# Nanobody variants against a Yersiniaceae phage tail assembly protein

The nanobody covered a patch of helix and loop on its target, a phage tail assembly protein from Yersiniaceae. CDR1 and CDR2 lay against the helical surface, while CDR3 reached from there to a neighbouring loop and the N-terminus. All structures and outcomes here were predicted by computer, and none came from an assay.

Target sequence: MLANPLQDSAGKRSWSSIDLSEPNLEQVDQFYKTQTVKGGLTSMSALIAELSDIPPEVINRLPYTDYKSCEAYLLGFLNYSPTPDTGGM

Starting nanobody: QVQLVESGGGLVQAGGSLRLSCAASRYTLSNYVIAWFRRAPGKEREFVAAINFSGGYTQYADSVKGRFTISRDHAKNTVSLQMNSLRPEDTAVYYCAIQLRFRLGLHPEDFDYWGQGTRVTVSA

The predicted pose of the binder on its target:
Amino acid sequence: MLANPLQDSAGKRSWSSIDLSEPNLEQVDQFYKTQTVKGGLTSMSALIAELSDIPPEVINRLPYTDYKSCEAYLLGFLNYSPTPDTGGM
Amino acid sequence: QVQLVESGGGLVQAGGSLRLSCAASRYTLSNYVIAWFRRAPGKEREFVAAINFSGGYTQYADSVKGRFTISRDHAKNTVSLQMNSLRPEDTAVYYCAIQLRFRLGLHPEDFDYWGQGTRVTVSA
């Protein structure tokens, strides 16, 4: 839950939380394509906006520490490497 | 259904150390956020520390920064809280909690499953 709810520029919609779904392959592909063209902050901001269903203009106004929390979660998927690790003793 | 079991609590003198552990059954702790909360008598649960299990990103309450360290062990499927330089005000029941679906926020209502808690008592 956000300390301060987010609002769009018109003040007509507000969000009290940011919930992120797990990205699918198409969304990750678009993330990397956008990163190449527009840079890392823009590509990650766009991914957060899509996965939260919150407009990009609103996501772009996040306090940076809140953005970093979202980024850290999504990087867990983007940097994932499968390993056989279940009870491997 | 995820089951979380905390261990490692006990009685310690001020300035001492304890290490808490949180073990998950039935689920690998994948890319979930796992956190420690604590509840002192007569107070609400307050956030202590969190870790993103996969990437290792950590967050701490200001009151514990520099004294507590949260860590993870992929092989054991556990999260630990090393508590150093303990103070009487750290006395509480400590709870492990998990978000199964990411929600920005570190309030108790942002977490889905909770352990039963482990008691930590720090004597003056």
């Amino acid at each position: 839950m956000l300390a301060n709810p987010l609002q769009d520029s018109a003040g007509k919609r507000s969000w009290s939380s940011i919930d992120l779904s797990e990205p699918n392959l198409e969304q990750v592909d678009q993330f990397y394509k956008t990163q190449t063209v527009k840079g890392g902050l823009t590509s990650m901001s766009a991914l957060i906006a899509e996965l939260s269903d919150i407009p990009p203009e609103v996501i772009n106004r996040l306090p940076y520490t809140d953005y970093k929390s979202c980024e850290a979660y999504l990087l867990g998927f983007l940097n994932y490497s499968p390993t056989p690790d279940t009870g491997g003793m | 259904q995820v089951q979380l079991v905390e261990s490692g609590g006990g009685l310690v003198q001020a300035g001492g150390s304890l290490r808490l552990s949180c073990a998950a059954s039935r689920y690998t702790l994948s890319n979930y956020v796992i956190a420690w909360f604590r509840r002192a008598p007569g107070k609400e649960r307050e956030f202590v520390a969190a870790i993103n299990f996969s990437g290792g990103y950590t967050q701490y309450a200001d009151s514990v920064k520099g004294r507590f360290t949260i860590s993870r062990d992929h092989a054991k499927n556990t999260v630990s809280l090393q508590m150093n330089s303990l103070r009487p005000e750290d006395t509480a029941v400590y709870y492990c909690a998990i978000q199964l679906r990411f929600r920005l926020g570190l309030h108790p209502e942002d977490f889905d499953y909770w352990g039963q808690g482990t008691r930590v008592t720090v004597s003056a």

Numbering is sequential along each chain rather than by an antibody scheme. Each design was made from, and compared with, the template, meaning the best nanobody so far.

## 1. F102P+R103S

In CDR3, Phe102 packed against target Leu20, Cys70 and Tyr73 and shared a backbone hydrogen bond with Leu20. Its neighbour Arg103 touched target Ser17 and formed a salt bridge with Asp19. The pair was flagged as probably far looser than the template, and no reliable pose emerged. Proline lacks a backbone NH and serine lacks a charge, so either could have hurt.

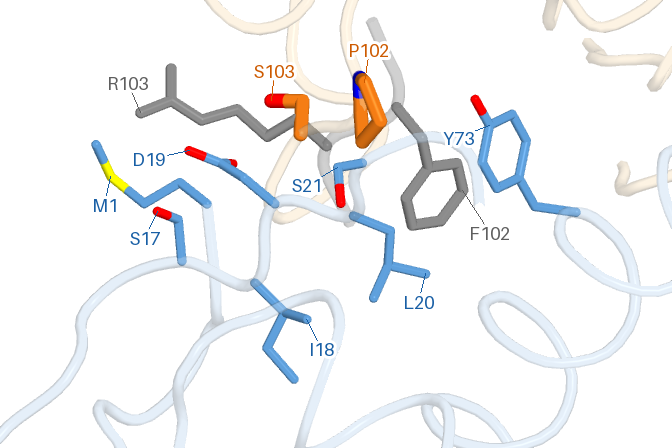
F102P+R103S laid onto the template's pose near target Asp19, Leu20 and Tyr73, with old side chains gray, new ones orange and target residues blue. In every panel, a dashed line is a polar contact in that particular model; the discussion ignores those that don't recur across predictions.

## 2. L104K+H107Y

CDR3's Leu104 sat among target Leu2, Ile18, Asp66 and Cys70, with backbone hydrogen bonds to Met1 and Ile18. The binder's His107 grazed Met1. This form was predicted to grip far less tightly and could not be placed confidently. Lysine may have brought charge into a largely greasy site.

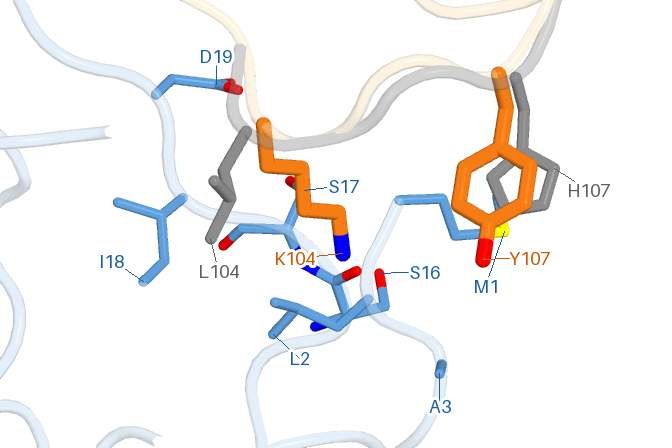
L104K+H107Y laid onto the template's pose near target Met1, Leu2 and Ile18.

## 3. N52D+R103K

CDR2's Asn52 skimmed target Ala72 and Tyr73, while binder Arg103 paired with target Asp19. The modelled interaction suffered, and the pose was uncertain. Lysine kept the charge, so arginine's shape may have mattered, or the new aspartate may have been unwelcome.

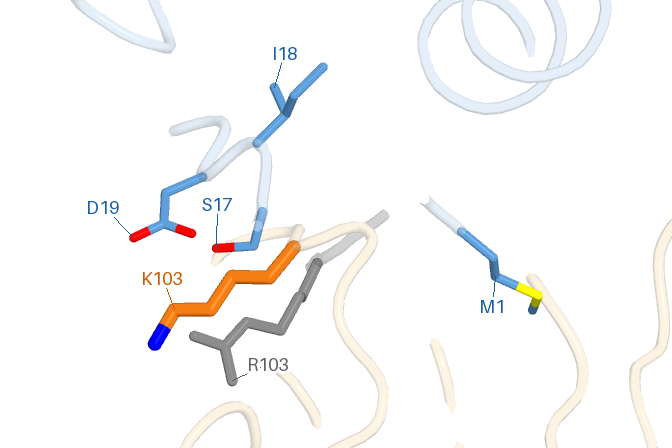
R103K beside target Ser17 and Asp19.

## 4. F102L+D110N

Binder Phe102 lay between the target's loop and helix, and CDR3's Asp110 hydrogen-bonded to the backbone of target Met1. Predicted recognition was poorer than the template's, with no dependable pose. Leucine perhaps filled the ring's space incompletely.

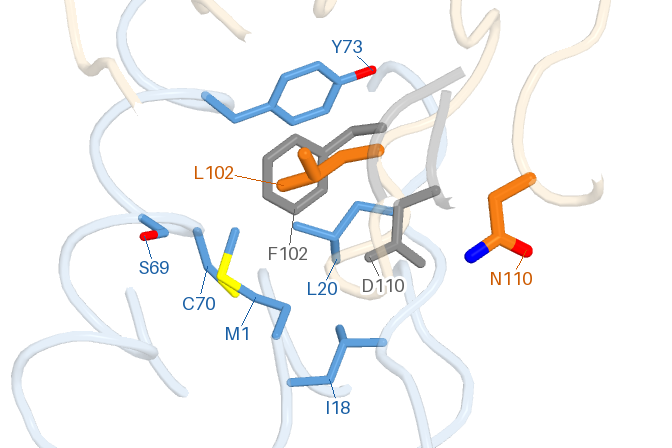
F102L+D110N with target Met1, Leu20 and Tyr73.

## 5. N31Y+F102Y

CDR1's Asn31 hydrogen-bonded to the backbone of target Tyr73 and rested on Tyr73, Gly76 and Phe77. Binder Phe102 also met Tyr73. The prediction flagged this design as probably much looser. No trustworthy pose showed why, though either tyrosine could have crowded the helix.

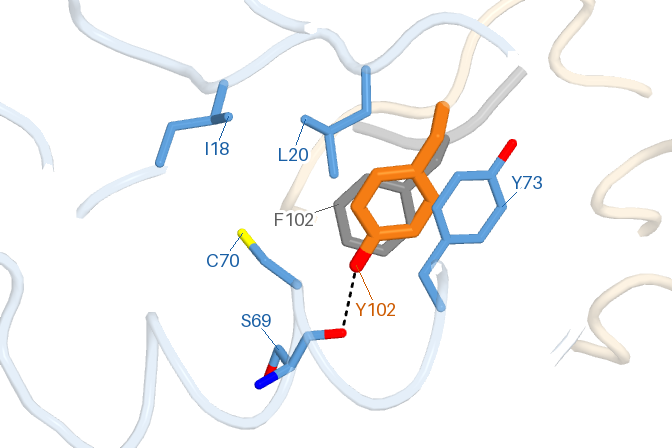
F102Y beside target Leu20, Cys70 and Tyr73.

## 6. N52M+F102M

Methionine replaced both binder Asn52, at the edge of target Ala72 and Tyr73, and binder Phe102, against target Leu20, Cys70 and Tyr73. This form was expected to grip less tightly, and its placement was unresolved. A flexible chain may have been a poor substitute for a flat ring.

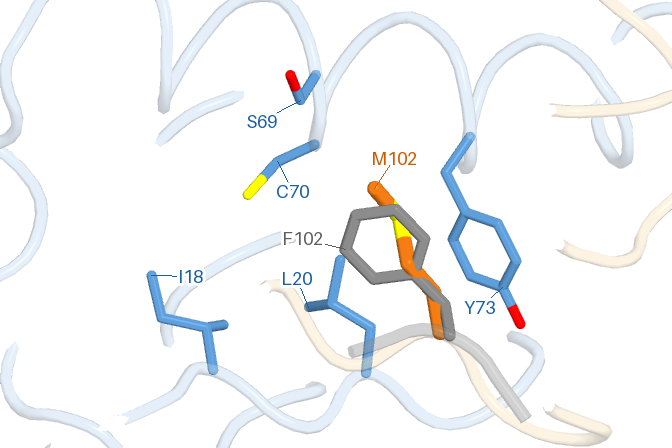
F102M near target Leu20, Cys70 and Tyr73.

## 7. N52I+H107L

Both binder residues made only glancing contact, Asn52 with target Ala72 and Tyr73, and His107 with target Met1. The computed interaction benefited greatly, and this design became the template. Ile52 now packed against Ala72 and Tyr73, and Leu107 against Met1. Nonpolar side chains probably suited these nonpolar surfaces better, although neither mutation was tried alone.

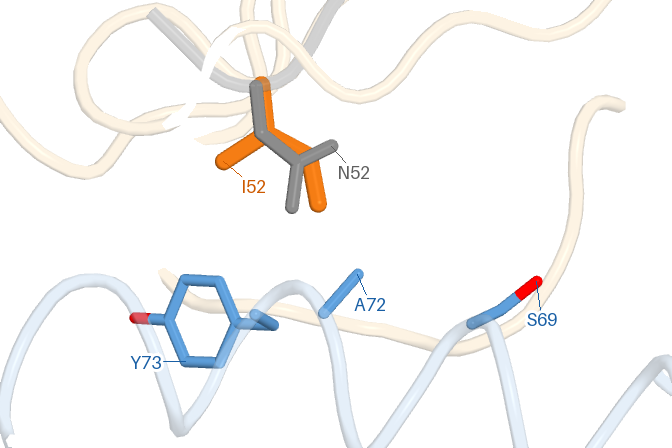
N52I beside target Ser69, Ala72 and Tyr73.

## 8. F102I+L106G

In CDR3, Phe102 contacted target Leu20, Cys70 and Tyr73, whereas Leu106 had no consistent partner. Predicted recognition was far poorer than the new template's, without a convincing pose. Branched isoleucine may have fitted badly, or glycine may have made CDR3 too flexible.

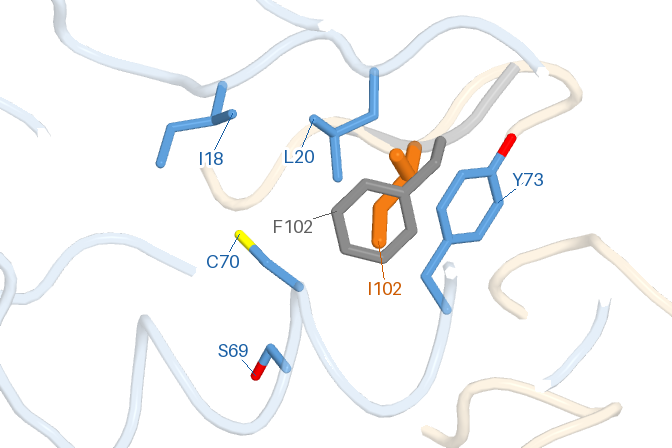
F102I with target Leu20, Cys70 and Tyr73.

## 9. L104W+L107W

Binder Leu104 nestled among target Leu2, Ile18, Asp66 and Cys70, and binder Leu107 leaned on target Met1. The pair was flagged in modelling as probably far looser.

The new Trp104 kept the backbone bond to target Ile18, hydrogen-bonded to Asp66 and packed against Asp66 and Ser69. However, it lost the Met1 bond and the packing with Leu2, Ile18 and Cys70. Binder Trp107 only brushed Leu2. The rings were probably too bulky to sit where the leucines had.

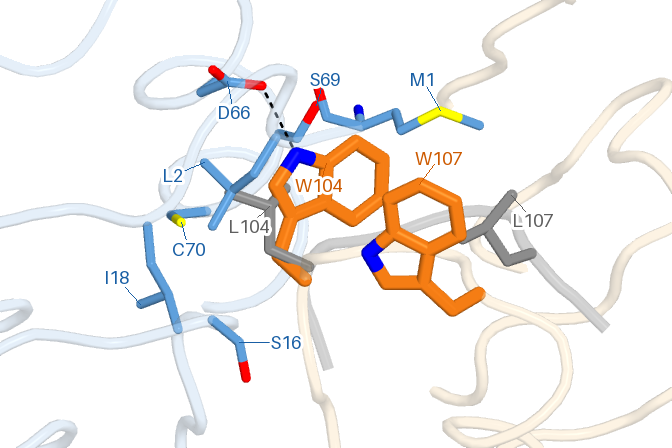
L104W+L107W among target Leu2, Ile18, Asp66 and Ser69.

## 10. F102Y+D110M

Binder Phe102 met target Leu20, Cys70 and Tyr73, while binder Asp110 both hydrogen-bonded to and rested on target Met1. This form was predicted to grip less tightly.

Tyr102 preserved the phenylalanine's contacts, and Met110 kept the packing but not the hydrogen bond. Elsewhere in CDR3, Arg103 lost contact with target Ser17, and Leu104 lost its backbone bond to target Met1, suggesting a less well seated loop.

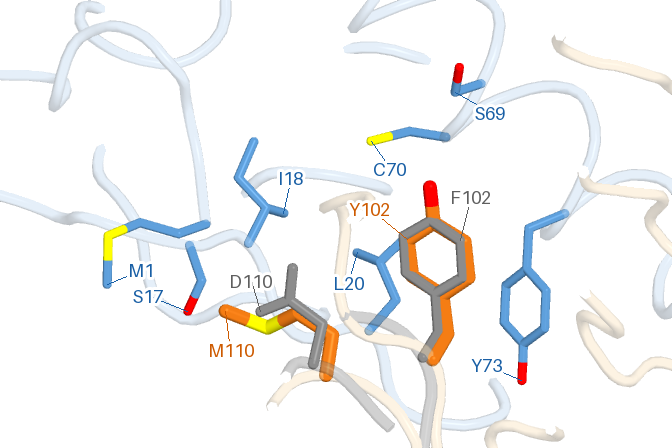
F102Y+D110M with target Met1, Ser17, Leu20 and Tyr73.

## 11. E109I+D110N

CDR3's Glu109 scarcely reached target Met1, whose backbone was held by binder Asp110. The predicted interaction benefited, and both mutations joined N52I+H107L in the template.

Ile109 packed against Met1, and Asn110 retained the aspartate's hydrogen bond and packing. In exchange, binder Leu104 lost its bond to Met1 and Leu107 its packing there. The new nonpolar contact, the removal of two negative charges, or both may have outweighed those losses.

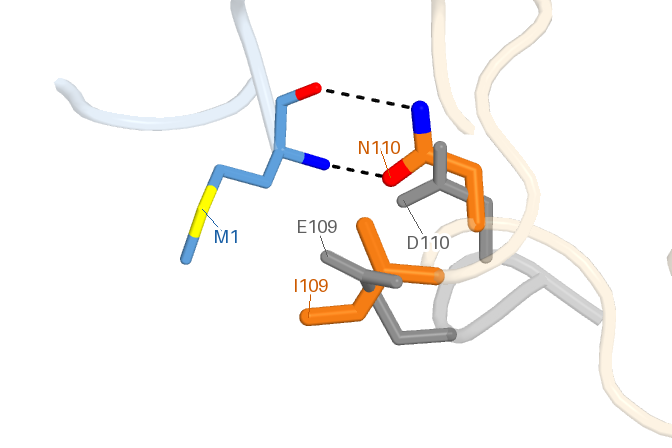
E109I+D110N beside target Met1.

## 12. S54G+R103Y

CDR2's Ser54 grazed target Gly76, and binder Arg103 engaged target Ser17 and Asp19. Computed recognition was far poorer than the updated template's, and no clear pose was found. Losing the salt bridge was a plausible cause, though glycine could have contributed.

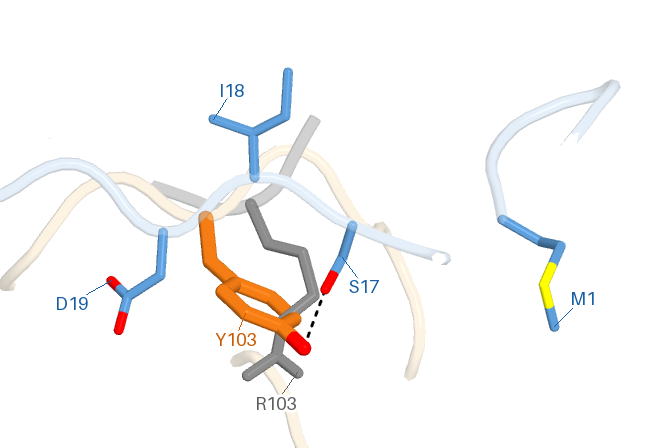
R103Y near target Ser17 and Asp19.

## 13. Y57V+R103I

CDR2's Tyr57 covered target Ala72, while binder Arg103 faced target Asp19. This design was flagged as probably much looser in prediction. Its pose was unreliable, but valine has less reach than tyrosine, and isoleucine cannot form a salt bridge.

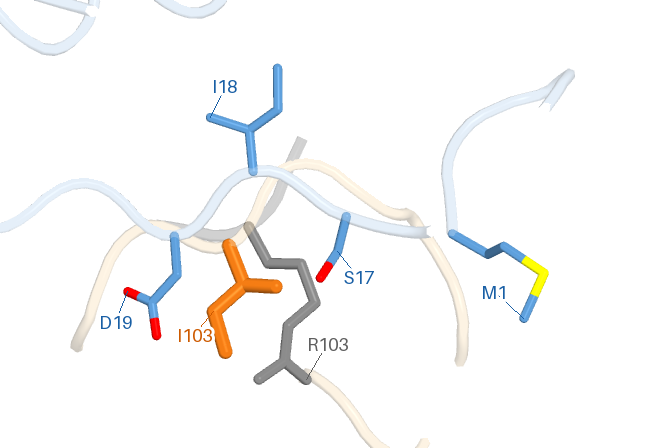
R103I with target Ser17 and Asp19.

## 14. F102H+L107Y

Binder Phe102 rested against target Leu20, Cys70 and Tyr73, while binder Leu107 now only skimmed target Met1 and Ala3. This form was expected to grip far less tightly and had no settled placement. Histidine may have been too polar for the phenylalanine's site.

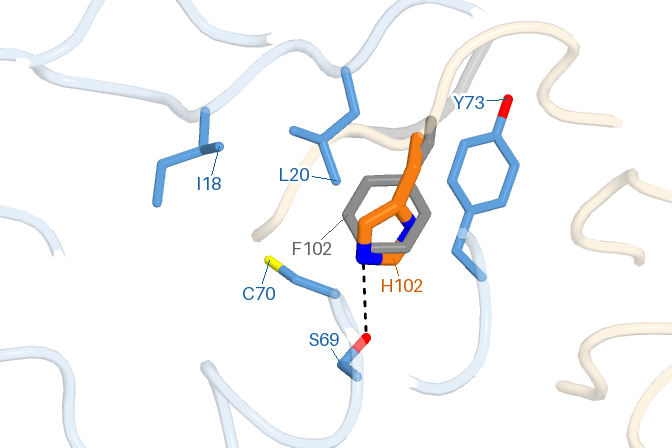
F102H beside target Leu20, Cys70 and Tyr73.

## 15. F102W+L107R

The same binder residues changed, Phe102 between the target's loop and helix and Leu107 near its N-terminus. The modelled interaction suffered badly, leaving no credible pose. Tryptophan may have been too large, or arginine ill suited to its nonpolar neighbours.

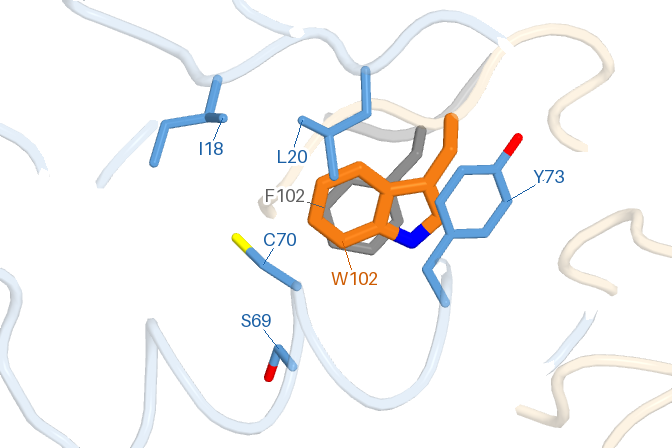
F102W near target Leu20, Cys70 and Tyr73.

## 16. Y57N+L104A

Binder Tyr57 lay on target Ala72, and binder Leu104 contacted target Leu2, Ile18, Asp66 and Cys70. Predicted recognition was far poorer than the template's. The new contacts could not be established, but both smaller side chains probably gave up packing.

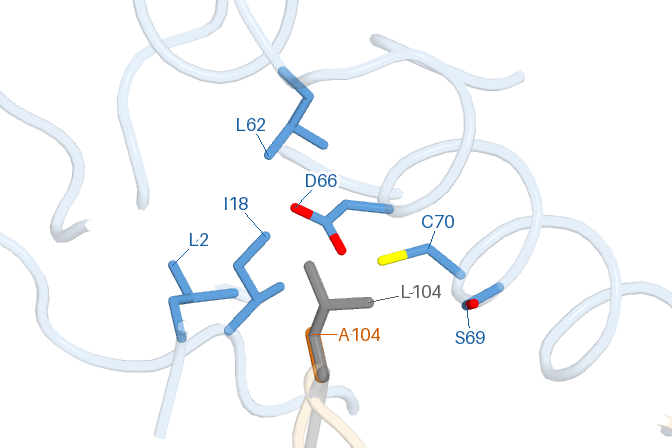
L104A among target Leu2, Ile18, Asp66 and Cys70.

## What this target wants from a binder

The best overall was design 11, carrying N52I+H107L+E109I+D110N. It was predicted to bind far better than the start, with moderate confidence in its modelled interface.

Final nanobody: QVQLVESGGGLVQAGGSLRLSCAASRYTLSNYVIAWFRRAPGKEREFVAAIIFSGGYTQYADSVKGRFTISRDHAKNTVSLQMNSLRPEDTAVYYCAIQLRFRLGLLPINFDYWGQGTRVTVSA

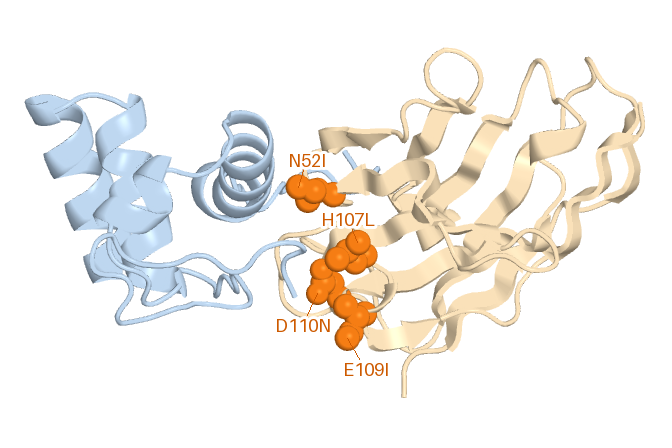
The final complex, with the target pale blue, the binder pale orange and the side chains of N52I+H107L+E109I+D110N as orange spheres.

The predictions favored keeping the CDR3 core: Phe102 against target Leu20, Cys70 and Tyr73, Arg103 opposite target Asp19, and Leu104 among target Leu2, Ile18 and Cys70. Every design that altered this core fared worse, although each also carried a second mutation. Along the target's helix, the binder retained Asn31 and Gln59 for hydrogen bonds to target Tyr73 and Ser69, and Tyr57 for packing.

Around that core, the predictions favored aliphatic side chains where polar ones had made little contact: Ile52 by target Ala72 and Tyr73, and Leu107 and Ile109 near target Met1. Binder position 110 seemed to need a hydrogen-bonding group more than a charge. The predictions argued against replacing the phenyl ring at 102 or the arginine at 103, and against making 104 charged, much larger or much smaller.